# Shaping a nanobody against excinuclease ABC subunit A

The target is a protein annotated as excinuclease ABC subunit A, and its sequence may represent a single domain. The binding site centres on a loop, flanked by helices and strands, where arginines surround a small hydrophobic patch.

Target sequence: MIKSFSDKETRALFEGRRVRRFQAIEAQAARRLQFLDSATRIEDLMLRPSHRFEALSGKRKGQYSIRINDQWRLCFRFADGDAFDVEIVDYH

Starting nanobody: EVQLVESGGGVVQPGGSLRLSCAASGFTFSEFYMYWYRQAAGIERELIASINRSSFTAYVDSVKGRFTISRDNSENTMYLQMNSLRAEDTGLYYCAAIPDDDDSDDDNNHYWGQGTLVTVSS

Predicted starting complex, target first:
């Protein structure tokens, strides 16, 4: 389950509010957030090929990402079946 | 042209081991997410193992602890080491690849091999 967010806009989208910044990706981002919320193990996140699961490095060491589209990713920490610090990130 | 060629399938007794190989060509292998699937008679093809570009791995529960996926980017080859084989592991085993630059939200957008047959029988 998603337990925390690192930004207000990602939380607002997850709660069903419209977010202007995410308007073009609203449906895709909502599907990824729902998928992340339903995941109970890290393997659940890795066994969707279109999601392009990555373990991140550098400033985001200890985080993971899954793809929303070519430009946007969902970044998060994952422990004991829960997701933390969830954030939609522009990867242009 | 992208090509994936599986090998190493065969007939083995329960409890035995096999090592499958997937030789890849026609693309920059190190940039691809790689997968093993299997298909038993009367069942849809199922994903059983994945390995990303950084060699981070995942398995479905039915094979976890018995199968090991690996890749050798210098050989353009992915492997599946299968240990403690069971009758239910019998099937056609496929390797699959999805490119990094694919903008599809479709889990069916893969390059596929032709498959290698694994038969586990006493």
């Amino acid at each position: 389950m998603i337990k925390s967010f690192s930004d207000k806009e990602t939380r607002a989208l997850f709660e069903g509010r419209r977010v202007r910044r995410f308007q073009a990706i609203e449906a895709q981002a909502a599907r990824r957030l729902q998928f992340l919320d339903s995941a109970t193990r890290i393997e659940d996140l890795m066994l969707r090929p279109s999601h392009r699961f990555e373990a991140l490095s550098g400033k985001r060491k200890g985080q993971y990402s899954i793809r929303i589209n070519d430009q946007w990713r969902l970044c998060f920490r994952f422990a004991d079946g829960d997701a933390f610090d969830v954030e939609i990130v522009d990867y242009h | 042209e992208v090509q994936l060629v599986e090998s190493g399938g065969g007939v083995v007794q329960p409890g035995g081991s096999l090592r499958l190989s997937c030789a890849a060509s026609g693309f920059t292998f190190s940039e691809f997410y790689m997968y093993w699937y299997r298909q038993a008679a009367g069942i849809e093809r199922e994903l059983i193992a994945s390995i990303n570009r950084s060699s981070f791995t995942a398995y479905v529960d039915s094979v976890k602890g018995r199968f090991t996926i690996s890749r050798d980017n210098s050989e353009n080859t992915m492997y599946l080491q299968m240990n403690s084989l069971r009758a239910e592991d019998t099937g056609l085993y496929y390797c699959a690849a999805i490119p990094d630059d694919d903008d599809s939200d479709d889990d069916n957008n893969h390059y596929w091999g032709q498959g290698t047959l694994v038969t586990v029988s006493s």

Every structure and every shift in binding described here comes from computation, not experiment. Residues are numbered sequentially along each chain, without an antibody numbering scheme. Each variant is built from and compared with the parent sequence, meaning the best design so far.

## 1. I98R

Q: In the binder's CDR3, Ile98 rests against target Pro49 and Arg52. What happens when it becomes arginine?

A: The modelled interface improves, and I98R joins the parent sequence. Arg98 contacts target Pro49 and Ser50, although its charge lies near Arg52. A long, flexible side chain with a polar tip may suit this loop well enough to offset the repulsion.

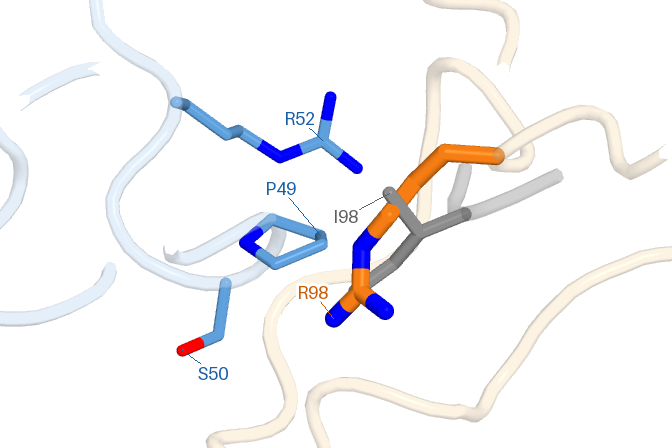
I98R, with the old side chain in gray, the new one in orange, and target Pro49, Ser50 and Arg52 in blue. In every panel, a dashed line is a polar contact in that particular model; the text counts only contacts that most of the models share.

## 2. Y33I

Q: Binder Tyr33, in CDR1, lies against target Arg52 and hydrogen-bonds to Glu54 and the backbone of Arg52 and Phe53. Can isoleucine take its place?

A: This is a far poorer predicted binder, with no reliable placement on the target. Isoleucine has neither the flat ring nor the hydroxyl, and probably fits poorly beside target Arg52.

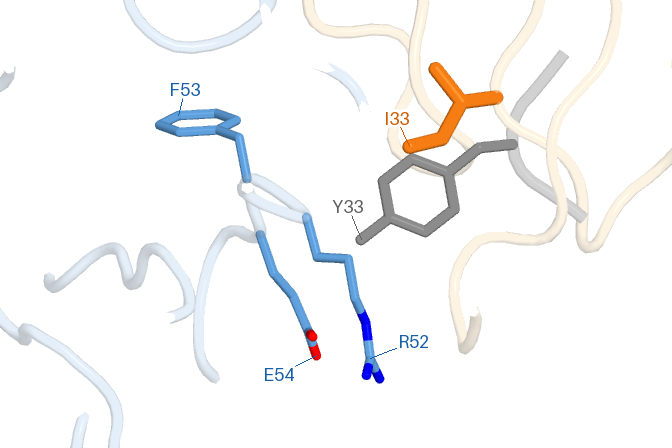
Y33I beside target Arg52, Phe53 and Glu54.

## 3. Y35F

Q: Binder Tyr35, also in CDR1, touches target Pro49. What does removing its hydroxyl do?

A: Predicted binding is about the same, so the parent sequence keeps tyrosine. Phe35 still meets target Pro49, suggesting that the ring supplies this contact.

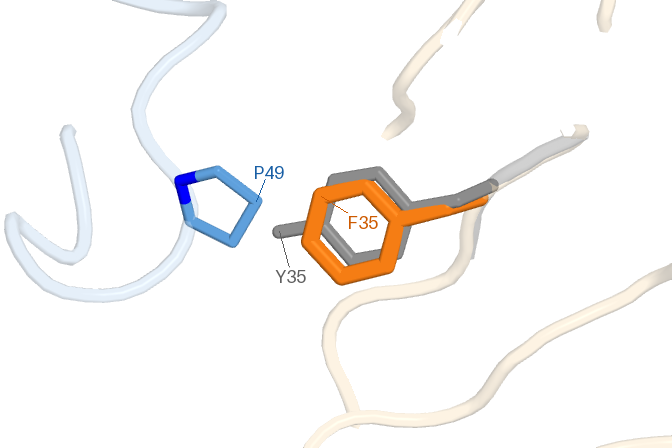
Y35F next to target Pro49.

## 4. R98F

Q: Binder Arg98 contacts target Pro49 and Ser50, close to the positive Arg52. How does an uncharged aromatic ring compare?

A: It comes out behind in the prediction. Phe98 touches all three residues, while binder Leu47 loses contact with target Pro49. The local contacts do not explain the drop, but relieving the repulsion is evidently not enough.

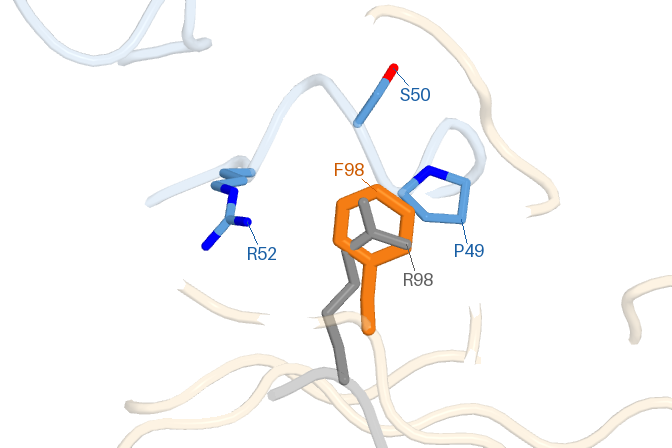
R98F with target Pro49, Ser50 and Arg52.

## 5. R53F+S104G

Q: Binder Arg53, in CDR2, forms a salt bridge with target Glu54, while Ser104 in CDR3 grazes target Ser50 and Arg67. What if they become phenylalanine and glycine?

A: The pair is far inferior by the score, and no dependable complex emerges. Losing the salt bridge is a plausible cause, though glycine may also loosen CDR3.

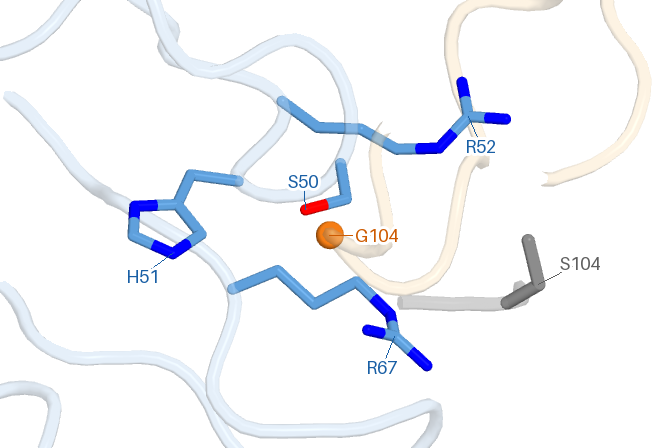
S104G, with the variant laid onto the parent's pose, near target Ser50, His51, Arg52 and Arg67.

## 6. A58V

Q: Ala58, in the binder's CDR2, nestles against target Glu43, Met46 and Leu47. How does the slightly larger valine fare?

A: The swap is predicted to weaken binding. Val58 keeps target Glu43 and Met46 but trades Leu47 for Phe53, and binder Tyr33 loses a hydrogen bond to the target backbone. The extra bulk probably shifts a snug fit.

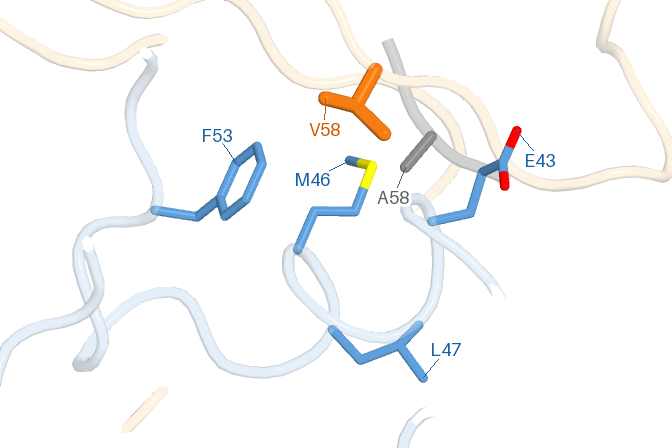
A58V among target Glu43, Met46, Leu47 and Phe53.

## 7. F56L

Q: Binder Phe56, in CDR2, leans on target Met46 and Ala55. What follows from swapping it for leucine?

A: The variant is a better predicted binder, and F56L is carried forward. Leu56 touches only target Ala55. Elsewhere, binder Asp103 gains a salt bridge to target Arg67, and binder Ala58 loses target Glu43. A smaller side chain may let the binder settle differently, though the contacts offer no clear explanation.

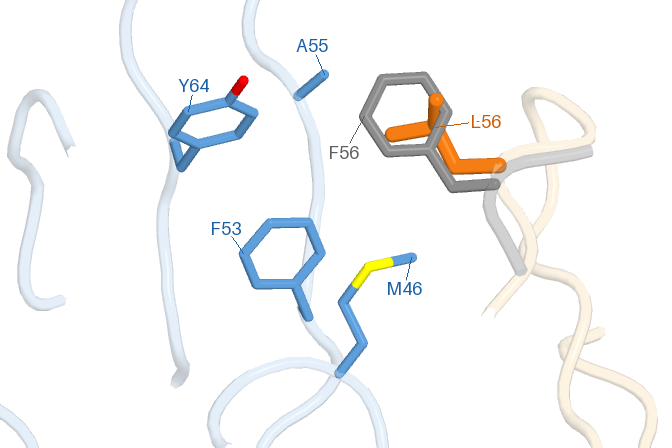
F56L with target Met46, Phe53, Ala55 and Tyr64.

## 8. R98G

Q: Binder Arg98 lies along target Pro49 and Ser50, near Arg52. What if glycine removes the side chain altogether?

A: The modelled interface deteriorates sharply. Gly98 only brushes target Arg52, and a backbone hydrogen bond from binder Asp102 moves from target Arg52 to Arg67. Lost packing and a floppier CDR3 are both likely costs.

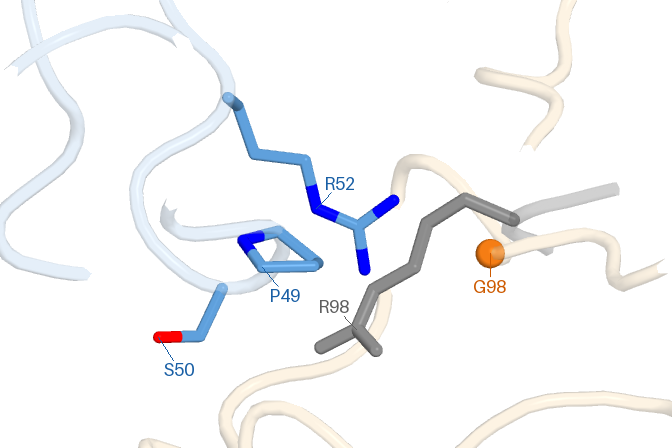
R98G beside target Pro49, Ser50 and Arg52.

## 9. Y33D+D107W

Q: Binder Tyr33 engages target Arg52 and Phe53. Asp107, in CDR3, pairs with target Arg48, touches Pro49 and hydrogen-bonds to Ser50. How do aspartate at 33 and tryptophan at 107 perform?

A: They come out far behind in the prediction. Asp33 scarcely reaches target Arg52, Trp107 finds no lasting partner, and binder Pro99 and Asp102 lose their backbone hydrogen bonds to target Arg52. Either swap could be responsible.

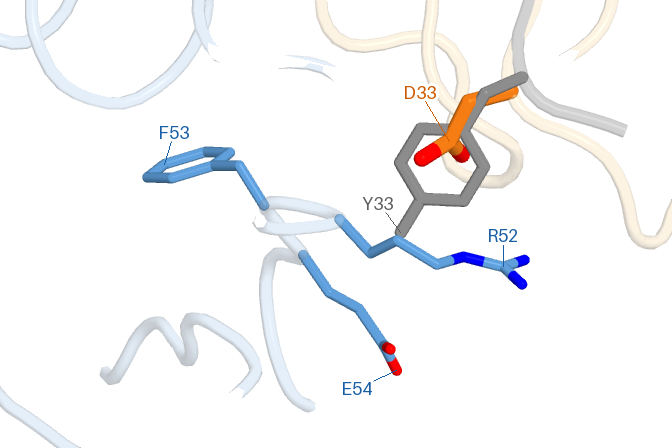
Y33D near target Arg52, Phe53 and Glu54.

## 10. D100Y+D105Y

Q: In the binder's CDR3, Asp100 skims target Arg52, and Asp105 forms salt bridges with target Arg31 and Arg32. What do two tyrosines do here?

A: Together they are predicted to weaken binding. Tyr100 makes only marginal contact, and Tyr105 rests on target Asn69. Both salt bridges disappear, as does the one from binder Asp103 to target Arg67, so lost charge pairing is a likely cause.

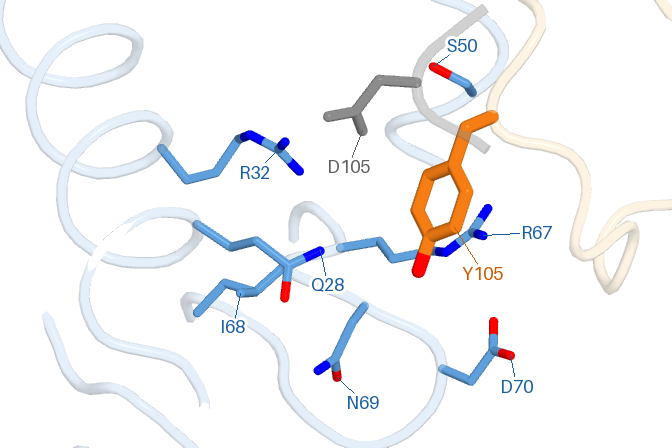
D105Y amid target residues including Arg32, Arg67 and Asn69.

## 11. R98Q+D105L

Q: Binder Arg98 touches target Pro49 and Ser50, and binder Asp105 pairs with target Arg31 and Arg32. What if they become neutral glutamine and leucine?

A: The variant is inferior by the score. Gln98 hydrogen-bonds to the backbone of target Pro49 and contacts Pro49 and Arg52, while Leu105 makes a backbone hydrogen bond to target Ser50. These may not repay the lost salt bridges, though the two swaps cannot be separated.

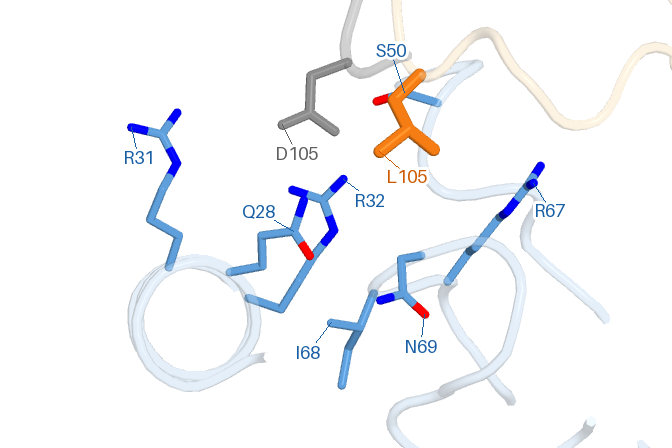
D105L amid target residues including Arg31, Arg32 and Ser50.

## 12. Y33F+T57Y

Q: Binder Tyr33 sits against target Arg52 and hydrogen-bonds to the backbone there and at Phe53. Thr57, in CDR2, hardly reaches target Met46. How do phenylalanine at 33 and tyrosine at 57 compare?

A: The pair comes out ahead in the prediction, and both swaps enter the parent sequence. Phe33 contacts target Arg52 and Glu54, Tyr57 stays peripheral, and binder Ser50 gains a hydrogen bond to the backbone of target Met46. The ring at 33 seems to matter more than its hydroxyl, but neither swap can be credited alone.

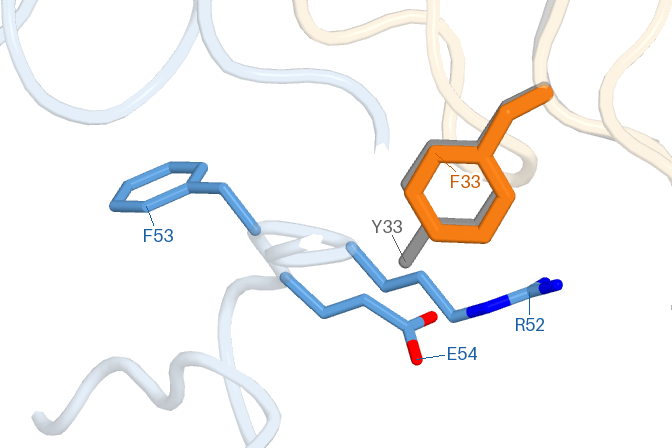
Y33F with target Arg52, Phe53 and Glu54.

## 13. D107I

Q: Binder Asp107 forms a salt bridge with target Arg48, touches Pro49 and hydrogen-bonds to Ser50. What does hydrophobic isoleucine change?

A: It is predicted to weaken binding greatly. Ile107 holds no stable contact, and binder Asp105 loses its salt bridges to target Arg31 and Arg32, although binder Asp100 gains one to target Arg52. Asp107 probably anchors this stretch of CDR3.

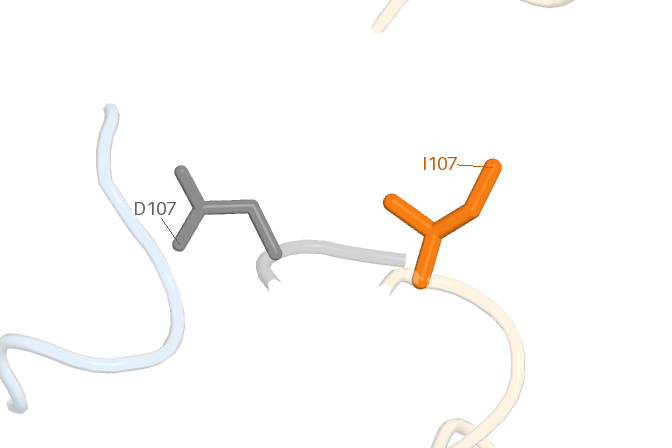
D107I, with the old binder laid onto the new pose and no target residue near enough to draw.

## 14. R98I

Q: Binder Arg98 still meets target Pro49 and Ser50 beside Arg52. With CDR1 and CDR2 now altered, how does the original isoleucine do?

A: The reversion is a poorer predicted binder. Ile98 touches only target Pro49, although binder Asp102 regains a backbone hydrogen bond to target Arg52. Arginine's combination of reach and polarity may be what this spot prefers.

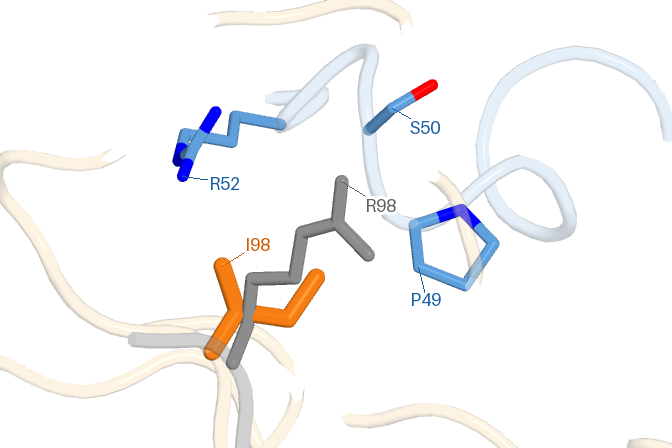
R98I next to target Pro49, Ser50 and Arg52.

## 15. A58Y

Q: Binder Ala58 contacts target Glu43, Met46 and Leu47. What comes of placing tyrosine on this patch?

A: The variant is far inferior by the score and cannot be placed on the target with confidence. Taken with the valine result, this suggests room for only a small side chain.

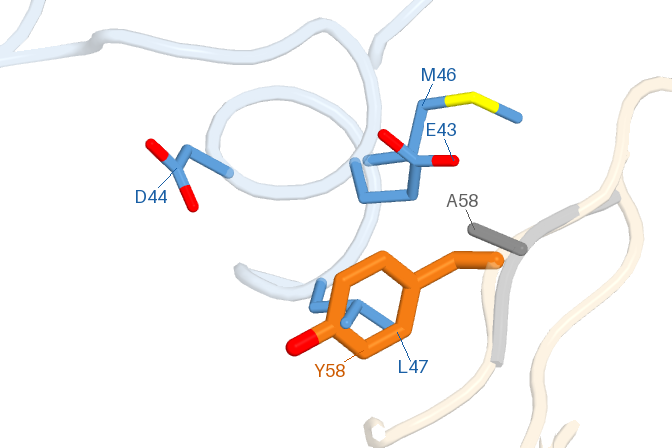
A58Y, laid onto the parent's pose, with target Glu43, Asp44, Met46 and Leu47.

## 16. S104Q+D106K

Q: In the binder's CDR3, Ser104 grazes target Ser50 and Arg67, and Asp106 grazes target Ser50. What if they become glutamine and lysine?

A: The modelled interface deteriorates markedly. Both new residues remain at the fringe, so direct contacts explain little. Reversing a negative charge near an arginine-rich surface may be costly, or the loop may change shape.

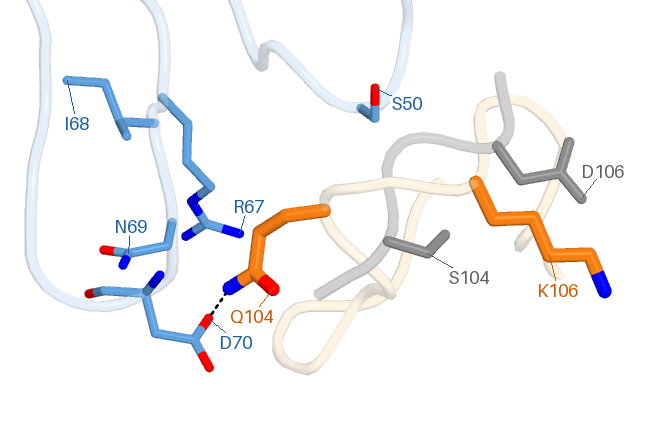
S104Q+D106K near target residues including Ser50, Arg67 and Asp70.

## 17. N52F+D106I

Q: Binder Asn52, in CDR2, hydrogen-bonds to the backbone of target Phe53, while binder Asp106 lightly touches target Ser50. How do phenylalanine and isoleucine fare in their places?

A: They fall far behind in the prediction, with no convincing bound arrangement. Phenylalanine's side chain cannot make that hydrogen bond and may crowd the target, but the lost charge at 106 could also contribute.

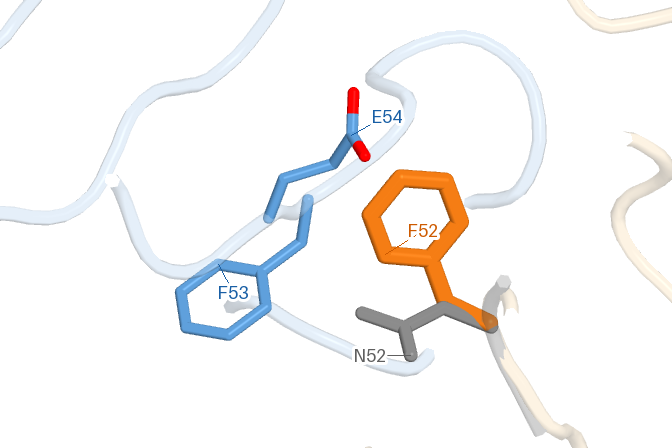
N52F, with the variant laid onto the parent's pose, beside target Phe53 and Glu54.

## What this target wants

The best design carries Y33F+F56L+T57Y+I98R. It is a far better predicted binder than the starting nanobody, and its interface is modelled with confidence.

Final sequence: EVQLVESGGGVVQPGGSLRLSCAASGFTFSEFFMYWYRQAAGIERELIASINRSSLYAYVDSVKGRFTISRDNSENTMYLQMNSLRAEDTGLYYCAARPDDDDSDDDNNHYWGQGTLVTVSS

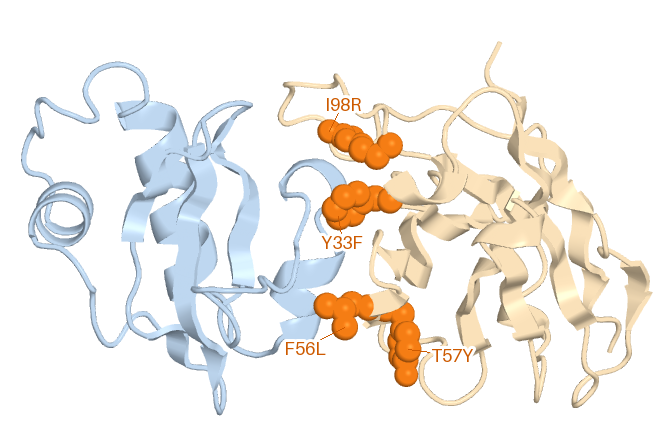
The final complex, with the target in pale blue, the binder in pale orange and the side chains that differ from the start as orange spheres.

Along the target loop from Pro49 to Glu54, the predictions favor an aromatic ring at binder position 33 and accept either tyrosine or phenylalanine at 35. At binder position 98 they prefer arginine to isoleucine, phenylalanine or glycine, despite the like charge nearby.

In CDR2 they favor a small alanine at 58 and leucine over phenylalanine at 56. Binder Asn52 and Arg53 appear worth keeping for their hydrogen bond and salt bridge, although they, like position 57, are changed only in paired swaps.

In CDR3 the predictions favor acidic residues facing the target's arginines. The clearest case is binder Asp107 at target Arg48 and Ser50, and paired swaps also support binder Asp105 at target Arg31 and Arg32. The changes to avoid, by these predictions, are adding bulk at 58, removing the ring at 33, and trading the aspartates at 105 to 107 for hydrophobic or positive side chains.